Designing an antibody Fv against a Kordia DUF4359 domain-containing protein

The binder covers a mixed surface of the DUF4359 domain-containing protein from Kordia, where a helix lies beside strands and a loop. Tyrosines, leucines and a phenylalanine offer nonpolar packing there, among charged and polar side chains.

Target sequence: MRLILITIISLITFSVSAQSKDEIIKELESVLKKHCISTQLKNAEIYYNTEEKIFDFGTRYNLRTTKLTYEFAGTAQEPIHMLQFVRDEKPNSSTSFFFDTKKSVYRVLDLIYLLKKLE

Starting Fv: VH: EVQLVESGGGLVKPGGSLRLSCAASGFTVSKYEMHWVRQAPGKGLEWVSSIDPEHGNTYYADSVKGRFTISRDNSGNSLFLQMNSLRVEDTAVYYCARQEMKITDLGPEDVLDNWGQGTLVTVSS VL: QSVLTQTPSASGTPGQRVTISCSGSRSNIGDNNVYWFQQFPGAAPQLLIYRNDQRISGVPARFSGSKSDTSASLAISGLRSEDEAHYYCAAWDDSLDSWVFGGGTKVTVL

Here is the predicted structure of the unmutated complex.
Amino acid sequence: MRLILITIISLITFSVSAQSKDEIIKELESVLKKHCISTQLKNAEIYYNTEEKIFDFGTRYNLRTTKLTYEFAGTAQEPIHMLQFVRDEKPNSSTSFFFDTKKSVYRVLDLIYLLKKLE
Amino acid sequence: EVQLVESGGGLVKPGGSLRLSCAASGFTVSKYEMHWVRQAPGKGLEWVSSIDPEHGNTYYADSVKGRFTISRDNSGNSLFLQMNSLRVEDTAVYYCARQEMKITDLGPEDVLDNWGQGTLVTVSS
Amino acid sequence: QSVLTQTPSASGTPGQRVTISCSGSRSNIGDNNVYWFQQFPGAAPQLLIYRNDQRISGVPARFSGSKSDTSASLAISGLRSEDEAHYYCAAWDDSLDSWVFGGGTKVTVL
């Protein structure tokens, strides 16, 4: 009985903490609207193909073969935080998002990680 | 290759001053949060100071506030620690370290992944 | 005084298991990830474990980390002579806005 209860509690806790694809995408678009300073990308509509792991914001990236990198690209007076999508086999083929805070980059990375875990 | 090389340590009397340098290669210092961490002989690690890339804000442990100043020189790609009013308890090996956002399949994580070899400061009469 | 509390020493014979404890507070270990550093005599600290239990590439599986509440542990199973070193826990502290460290544990291989 005790082992069964622990298993049930673990499954319930895991299920309650999971976000749906639509909730994750809505939050990603919200973070972009609030914190992305790139005019073209700020209002991007995001699509995600769960089966193929294709992240699409007007340019398509296969998350299995894409490296995400972070770099501070601004100055103390004008802080700019860069998140870059770089294709493993075409490293000169990349897209850069620019954010006003490091915290917003962190949030975007967390949400992308949650998308990658979806089945 | 990321490298950090500290210098400027030495013997100094209490009340004296020293300036430590950390020469960086393989990355741009101004793009990373940089730290000084010290270790007294035979003792543990103690965080001393940091400087962030956003606004260049500086942070200090209570034990060094008002006496130590962290700075960087972007043209020379270097980090500095100006140490004034030195005390015997400031005797330590001083390390500079780079804070890096490690991005893995488990998500993002800030780590102190790259350290220099350290430079010894001895404060003694 | 270190912000995180570690026992100062631990020892074992080759093949034994050694456990190192690290005690903190809600503002550091409670709410933040734990890191472990290995330091050999005369060398700089090297990151061994990050995110509580994740080994850096090249770190043997006999090193394992865990965290519960405001405490953390590093275990070394199958102890070897090359494991003789000082081990430090670390975490970010939200109240201090800084990294905090343990006082270190000297592991001796008998």

Binder residues carry H: for the heavy chain or L: for the light chain, target residues have no prefix, and numbering is sequential along each chain. All structures, and all gains, losses and ties, are computed rather than measured.

At the start, H:K31, H:P53 and H:E54 gather around F72 on a target strand. In CDR-H3, H:M101 and H:I103 bridge strand and helix, while H:P108 and H:D110 lie against the helix. Each mutant is made from, and compared with, the best design so far, called the parent sequence.

1. Q: What does H:S30->T + H:K31->R + H:D110->G do across CDR-H1 and CDR-H3?
A: The mutant ranks lower and cannot be placed reliably on the target. In the parent, H:S30 only grazes F72, but H:K31 forms a salt bridge with E71, and H:D110 pairs with K102 and hydrogen-bonds to Y106. Glycine cannot keep that charge pair and may loosen the loop, though no single change can be blamed.

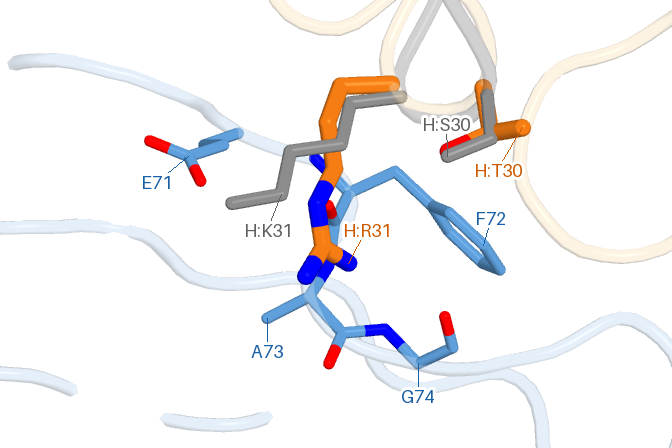
H:K31->R and H:S30->T are overlaid on the parent's pose near E71, F72, A73 and G74, with old side chains gray, new ones orange and target residues blue. Only one of the repeated predictions is pictured each time, with dashes for its possible hydrogen bonds; the description keeps to bonds found in a majority of the models.

2. Q: How does H:T104->D, in CDR-H3, fare?
A: It ranks higher and becomes the parent sequence. Neither the threonine nor the aspartate holds a steady contact with the target in this comparison, so the contacts do not explain the gain.

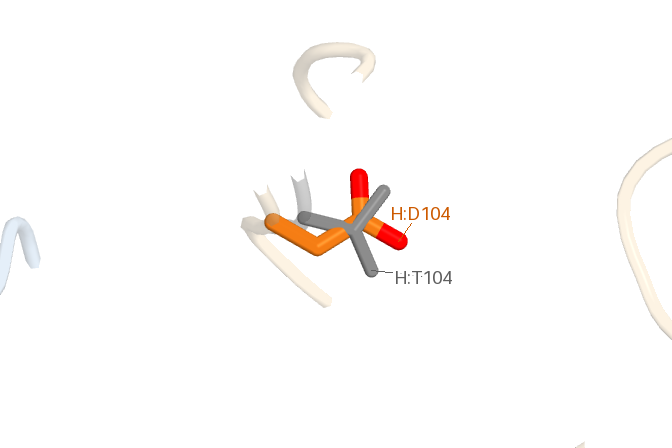
H:T104->D is shown with no target residue close enough to draw.

3. Q: What follows from reversing a CDR-H3 charge with H:E109->R?
A: Predicted binding is weaker, and the glutamate stays. Both side chains merely brush Y106. The reversal may disturb the electrostatics around the loop, but no altered contact accounts for the result.

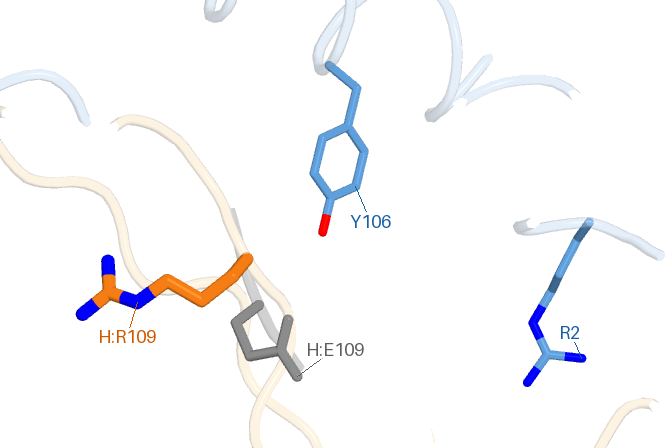
H:E109->R is shown with target R2 and Y106.

4. Q: What happens in CDR-H2 with H:H55->I?
A: The mutant ranks far worse, with no dependable pose. The parent's histidine hydrogen-bonds to the backbone of A76 in the target loop. Isoleucine has no polar side-chain atom to do the same, which suggests that this bond helps position CDR-H2.

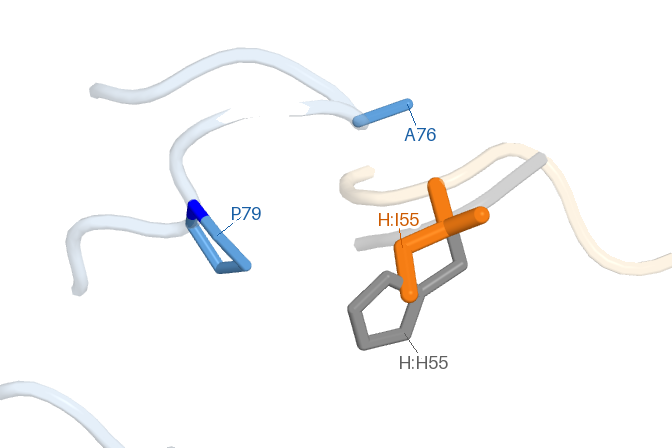
H:H55->I is overlaid on the parent's pose beside A76 and P79.

5. Q: How does the interface respond to H:D105->M in CDR-H3?
A: The modelled interface deteriorates. Aspartate forms a salt bridge with K116, whereas methionine only rests against that lysine. Nonpolar contact seems a poor exchange for charge pairing here, and the aspartate is kept.

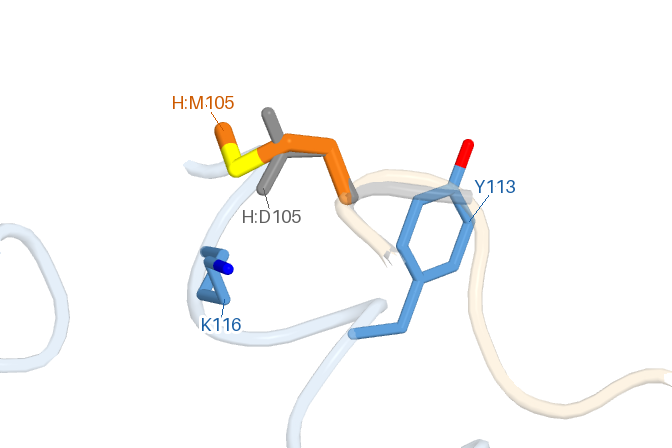
H:D105->M is shown with Y113 and K116.

6. Q: Where does H:P53->G, in CDR-H2, rank?
A: It ranks lower than the parent sequence. The proline ring sits against F72, which glycine scarcely reaches. A new contact between L:W92 and R2 appears elsewhere, but it apparently fails to offset the lost packing and perhaps a more flexible loop.

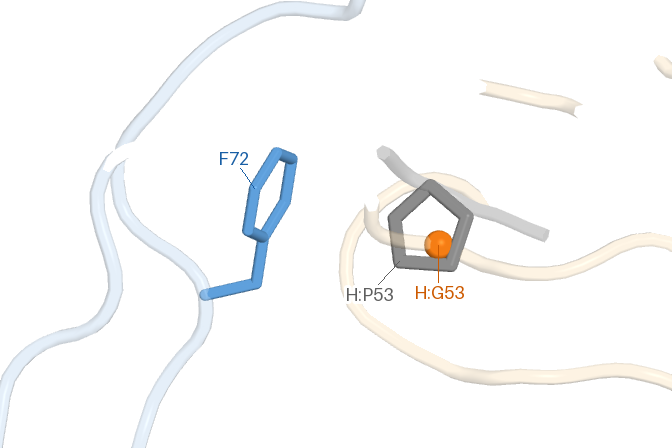
H:P53->G is shown beside F72.

7. Q: What comes of putting an aromatic ring into CDR-H3 with H:L106->F?
A: The ranking is essentially unchanged, so leucine remains. Both side chains lie against Y113, and the ring seems to offer nothing beyond the hydrophobic contact that leucine already makes.

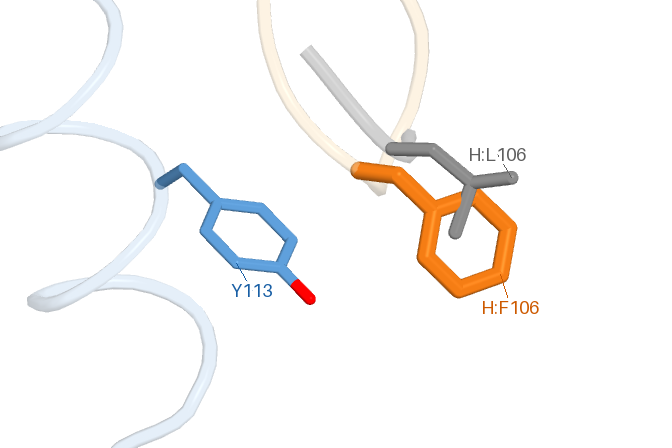
H:L106->F is shown beside Y113.

8. Q: What is the effect of shortening a CDR-H2 side chain with H:E54->D?
A: The change is computed to be favorable and is carried forward. Aspartate keeps the hydrogen bond to H81 but gives up glutamate's packing against F72 and H81. Meanwhile, H:H55 gains a backbone-to-backbone hydrogen bond with A76, and L:W92 meets target L3. The shorter acid may let CDR-H2 settle closer to the target loop.

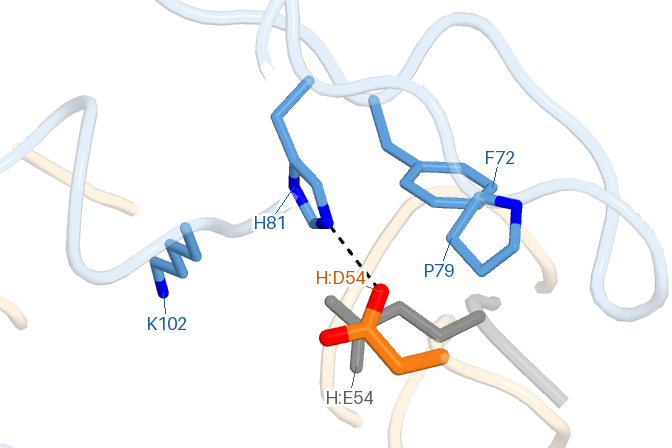
H:E54->D is shown with target F72, P79, H81 and K102.

9. Q: How does H:G56->D + H:E100->K + H:K102->L, spanning CDR-H2 and CDR-H3, compare?
A: The modelled interface improves, and all three changes enter the parent sequence. H:D56 only skims A76, as the glycine did, and the other two positions have no steady target contact before or after. Loop shape or charge balance may be involved, but the contacts give no explanation and the credit cannot be divided.

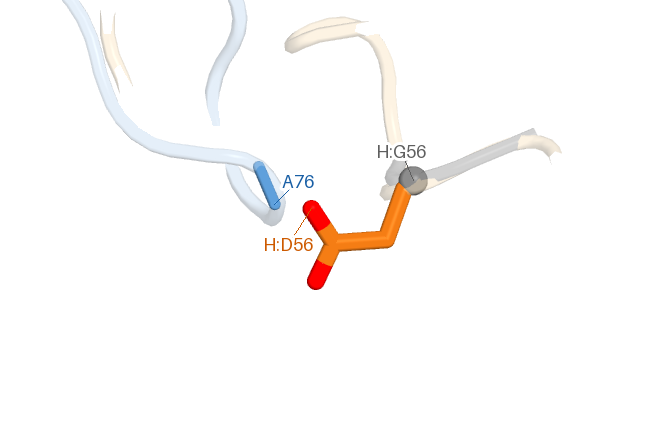
H:G56->D is shown beside A76.

10. Q: What does a larger residue in CDR-H2, H:P53->F, bring?
A: The mutant ranks worse. Phenylalanine retains the F72 contact and also reaches H81 and target K102, but the hydrogen bonds from H:D54 to H81 and from H:H55 to the A76 backbone are lost. Its bulk probably displaces these neighbors. Taken with the glycine result, this points to a site suited to compact, rigid proline.

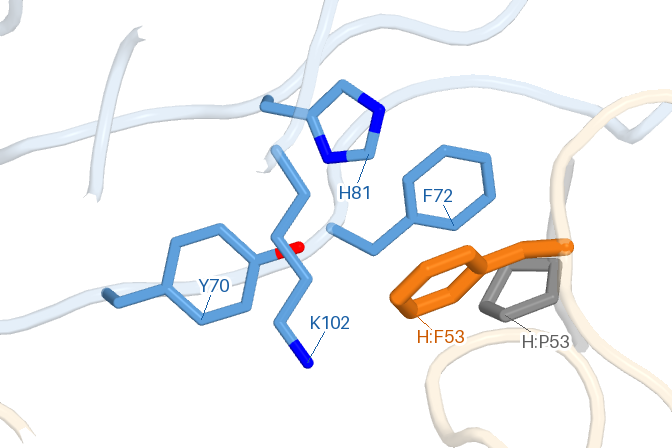
H:P53->F is shown with target Y70, F72, H81 and K102.

11. Q: What if an acid in CDR-H2 becomes an amide, with H:D54->N?
A: Predicted binding is weaker. Asparagine still hydrogen-bonds to H81 and adds packing against P79. In CDR-H3, H:L106 gains contact with Y113, while H:I103 loses its packing there and H:D104 loses a backbone hydrogen bond that it makes to Y113 in the current parent. Either the missing negative charge or this rearrangement could be responsible.

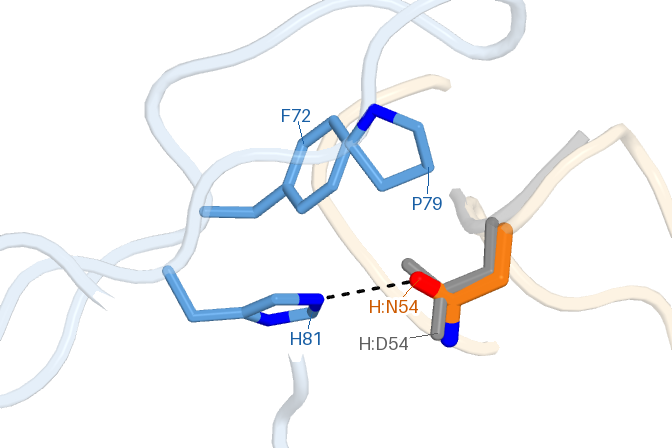
H:D54->N is shown with F72, P79 and H81.

12. Q: How does H:P53->G + H:D104->E + H:E109->W fare across CDR-H2 and CDR-H3?
A: It ranks far lower, and its placement is too uncertain to read new contacts. In the parent, H:P53 lies against F72, H:D104 has its backbone bond to Y113, and H:E109 just brushes Y106. The glycine alone is unfavorable in an earlier parent and plausibly contributes, but the effects of the longer acid and the bulky tryptophan are not isolated.

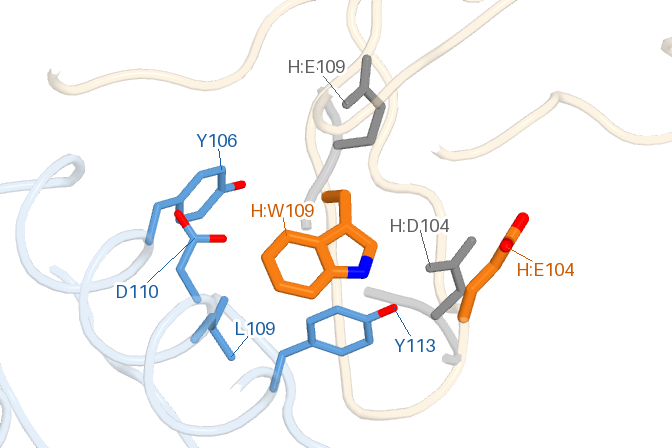
H:E109->W and H:D104->E are shown with target Y106, L109, D110 and Y113.

13. Q: What results from H:D105->E + H:G107->L + H:D110->P, all in CDR-H3?
A: The combination is computed to be highly unfavorable and yields no trustworthy pose. H:D105 and H:G107 make only glancing contact with Y113 in this parent, whereas H:D110 pairs with target K102 and both packs against and hydrogen-bonds to Y106. Proline removes the carboxylate and the backbone NH, making it a likely culprit, though the other changes may also strain the loop.

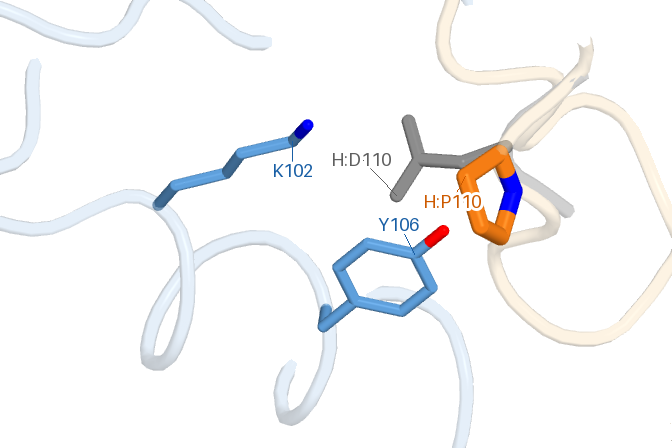
H:D110->P is overlaid on the parent's pose beside target K102 and Y106.

14. Q: What does an arginine in each heavy-chain CDR, H:K31->R + H:D54->R + H:E109->R, do?
A: The mutant ranks far worse, and no reliable binding geometry emerges. The changes replace the lysine paired with E71, the short acid bonded to H81 and the glutamate near Y106. Added bulk and positive charge may both interfere. Only H:E109->R has been tried alone, and it ranks lower there too.

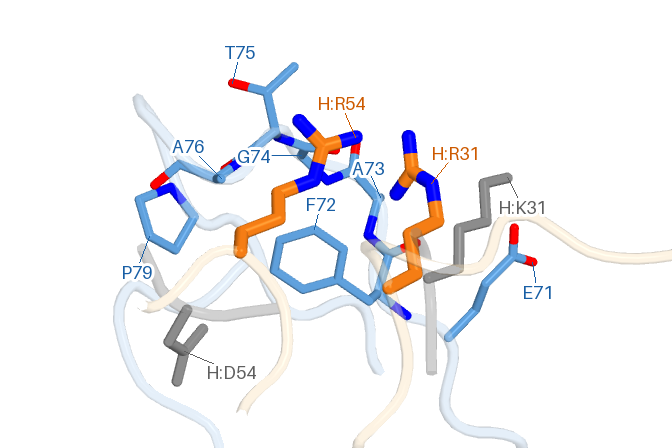
H:D54->R and H:K31->R are overlaid on the parent's pose near target residues including E71, F72, A76 and P79.

The best design overall is mutant 9, which carries H:E54->D + H:G56->D + H:E100->K + H:K102->L + H:T104->D. It ranks far higher than the start, and its interface is predicted with moderate confidence.

Final Fv: VH: EVQLVESGGGLVKPGGSLRLSCAASGFTVSKYEMHWVRQAPGKGLEWVSSIDPDHDNTYYADSVKGRFTISRDNSGNSLFLQMNSLRVEDTAVYYCARQKMLIDDLGPEDVLDNWGQGTLVTVSS VL: QSVLTQTPSASGTPGQRVTISCSGSRSNIGDNNVYWFQQFPGAAPQLLIYRNDQRISGVPARFSGSKSDTSASLAISGLRSEDEAHYYCAAWDDSLDSWVFGGGTKVTVL

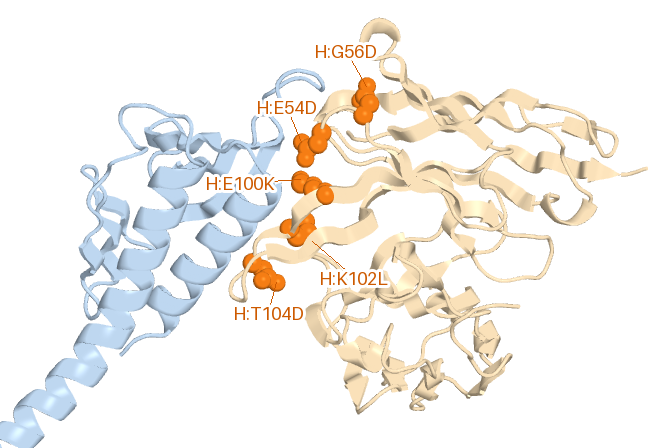
The whole final complex is shown with the target pale blue, the binder pale orange and the side chains that differ from the start as orange spheres.

On the target's strands and loop, the predictions favor a close fit: compact H:P53 against F72, a short acid at H:D54 for H81, and polar H:H55 for the A76 backbone. H:K31 supplies a positive partner for E71. Toward the helix, the favored design lays hydrophobic H:M101, H:I103 and H:P108 across L68, Y70, Y106, L109 and Y113, although these three are never varied. Acidic H:D110 engages K102 and Y106, and like H:K31 it is changed only in combinations, all of which rank lower.

The predictions also favor aspartate at H:D104 and H:D105 and glutamate at H:E109, while accepting either leucine or phenylalanine at H:L106. They disfavor glycine or a large ring in place of H:P53, neutralizing H:D54, reversing the charge of H:E109, and trading the polar contacts of H:H55 or H:D105 for hydrophobic side chains.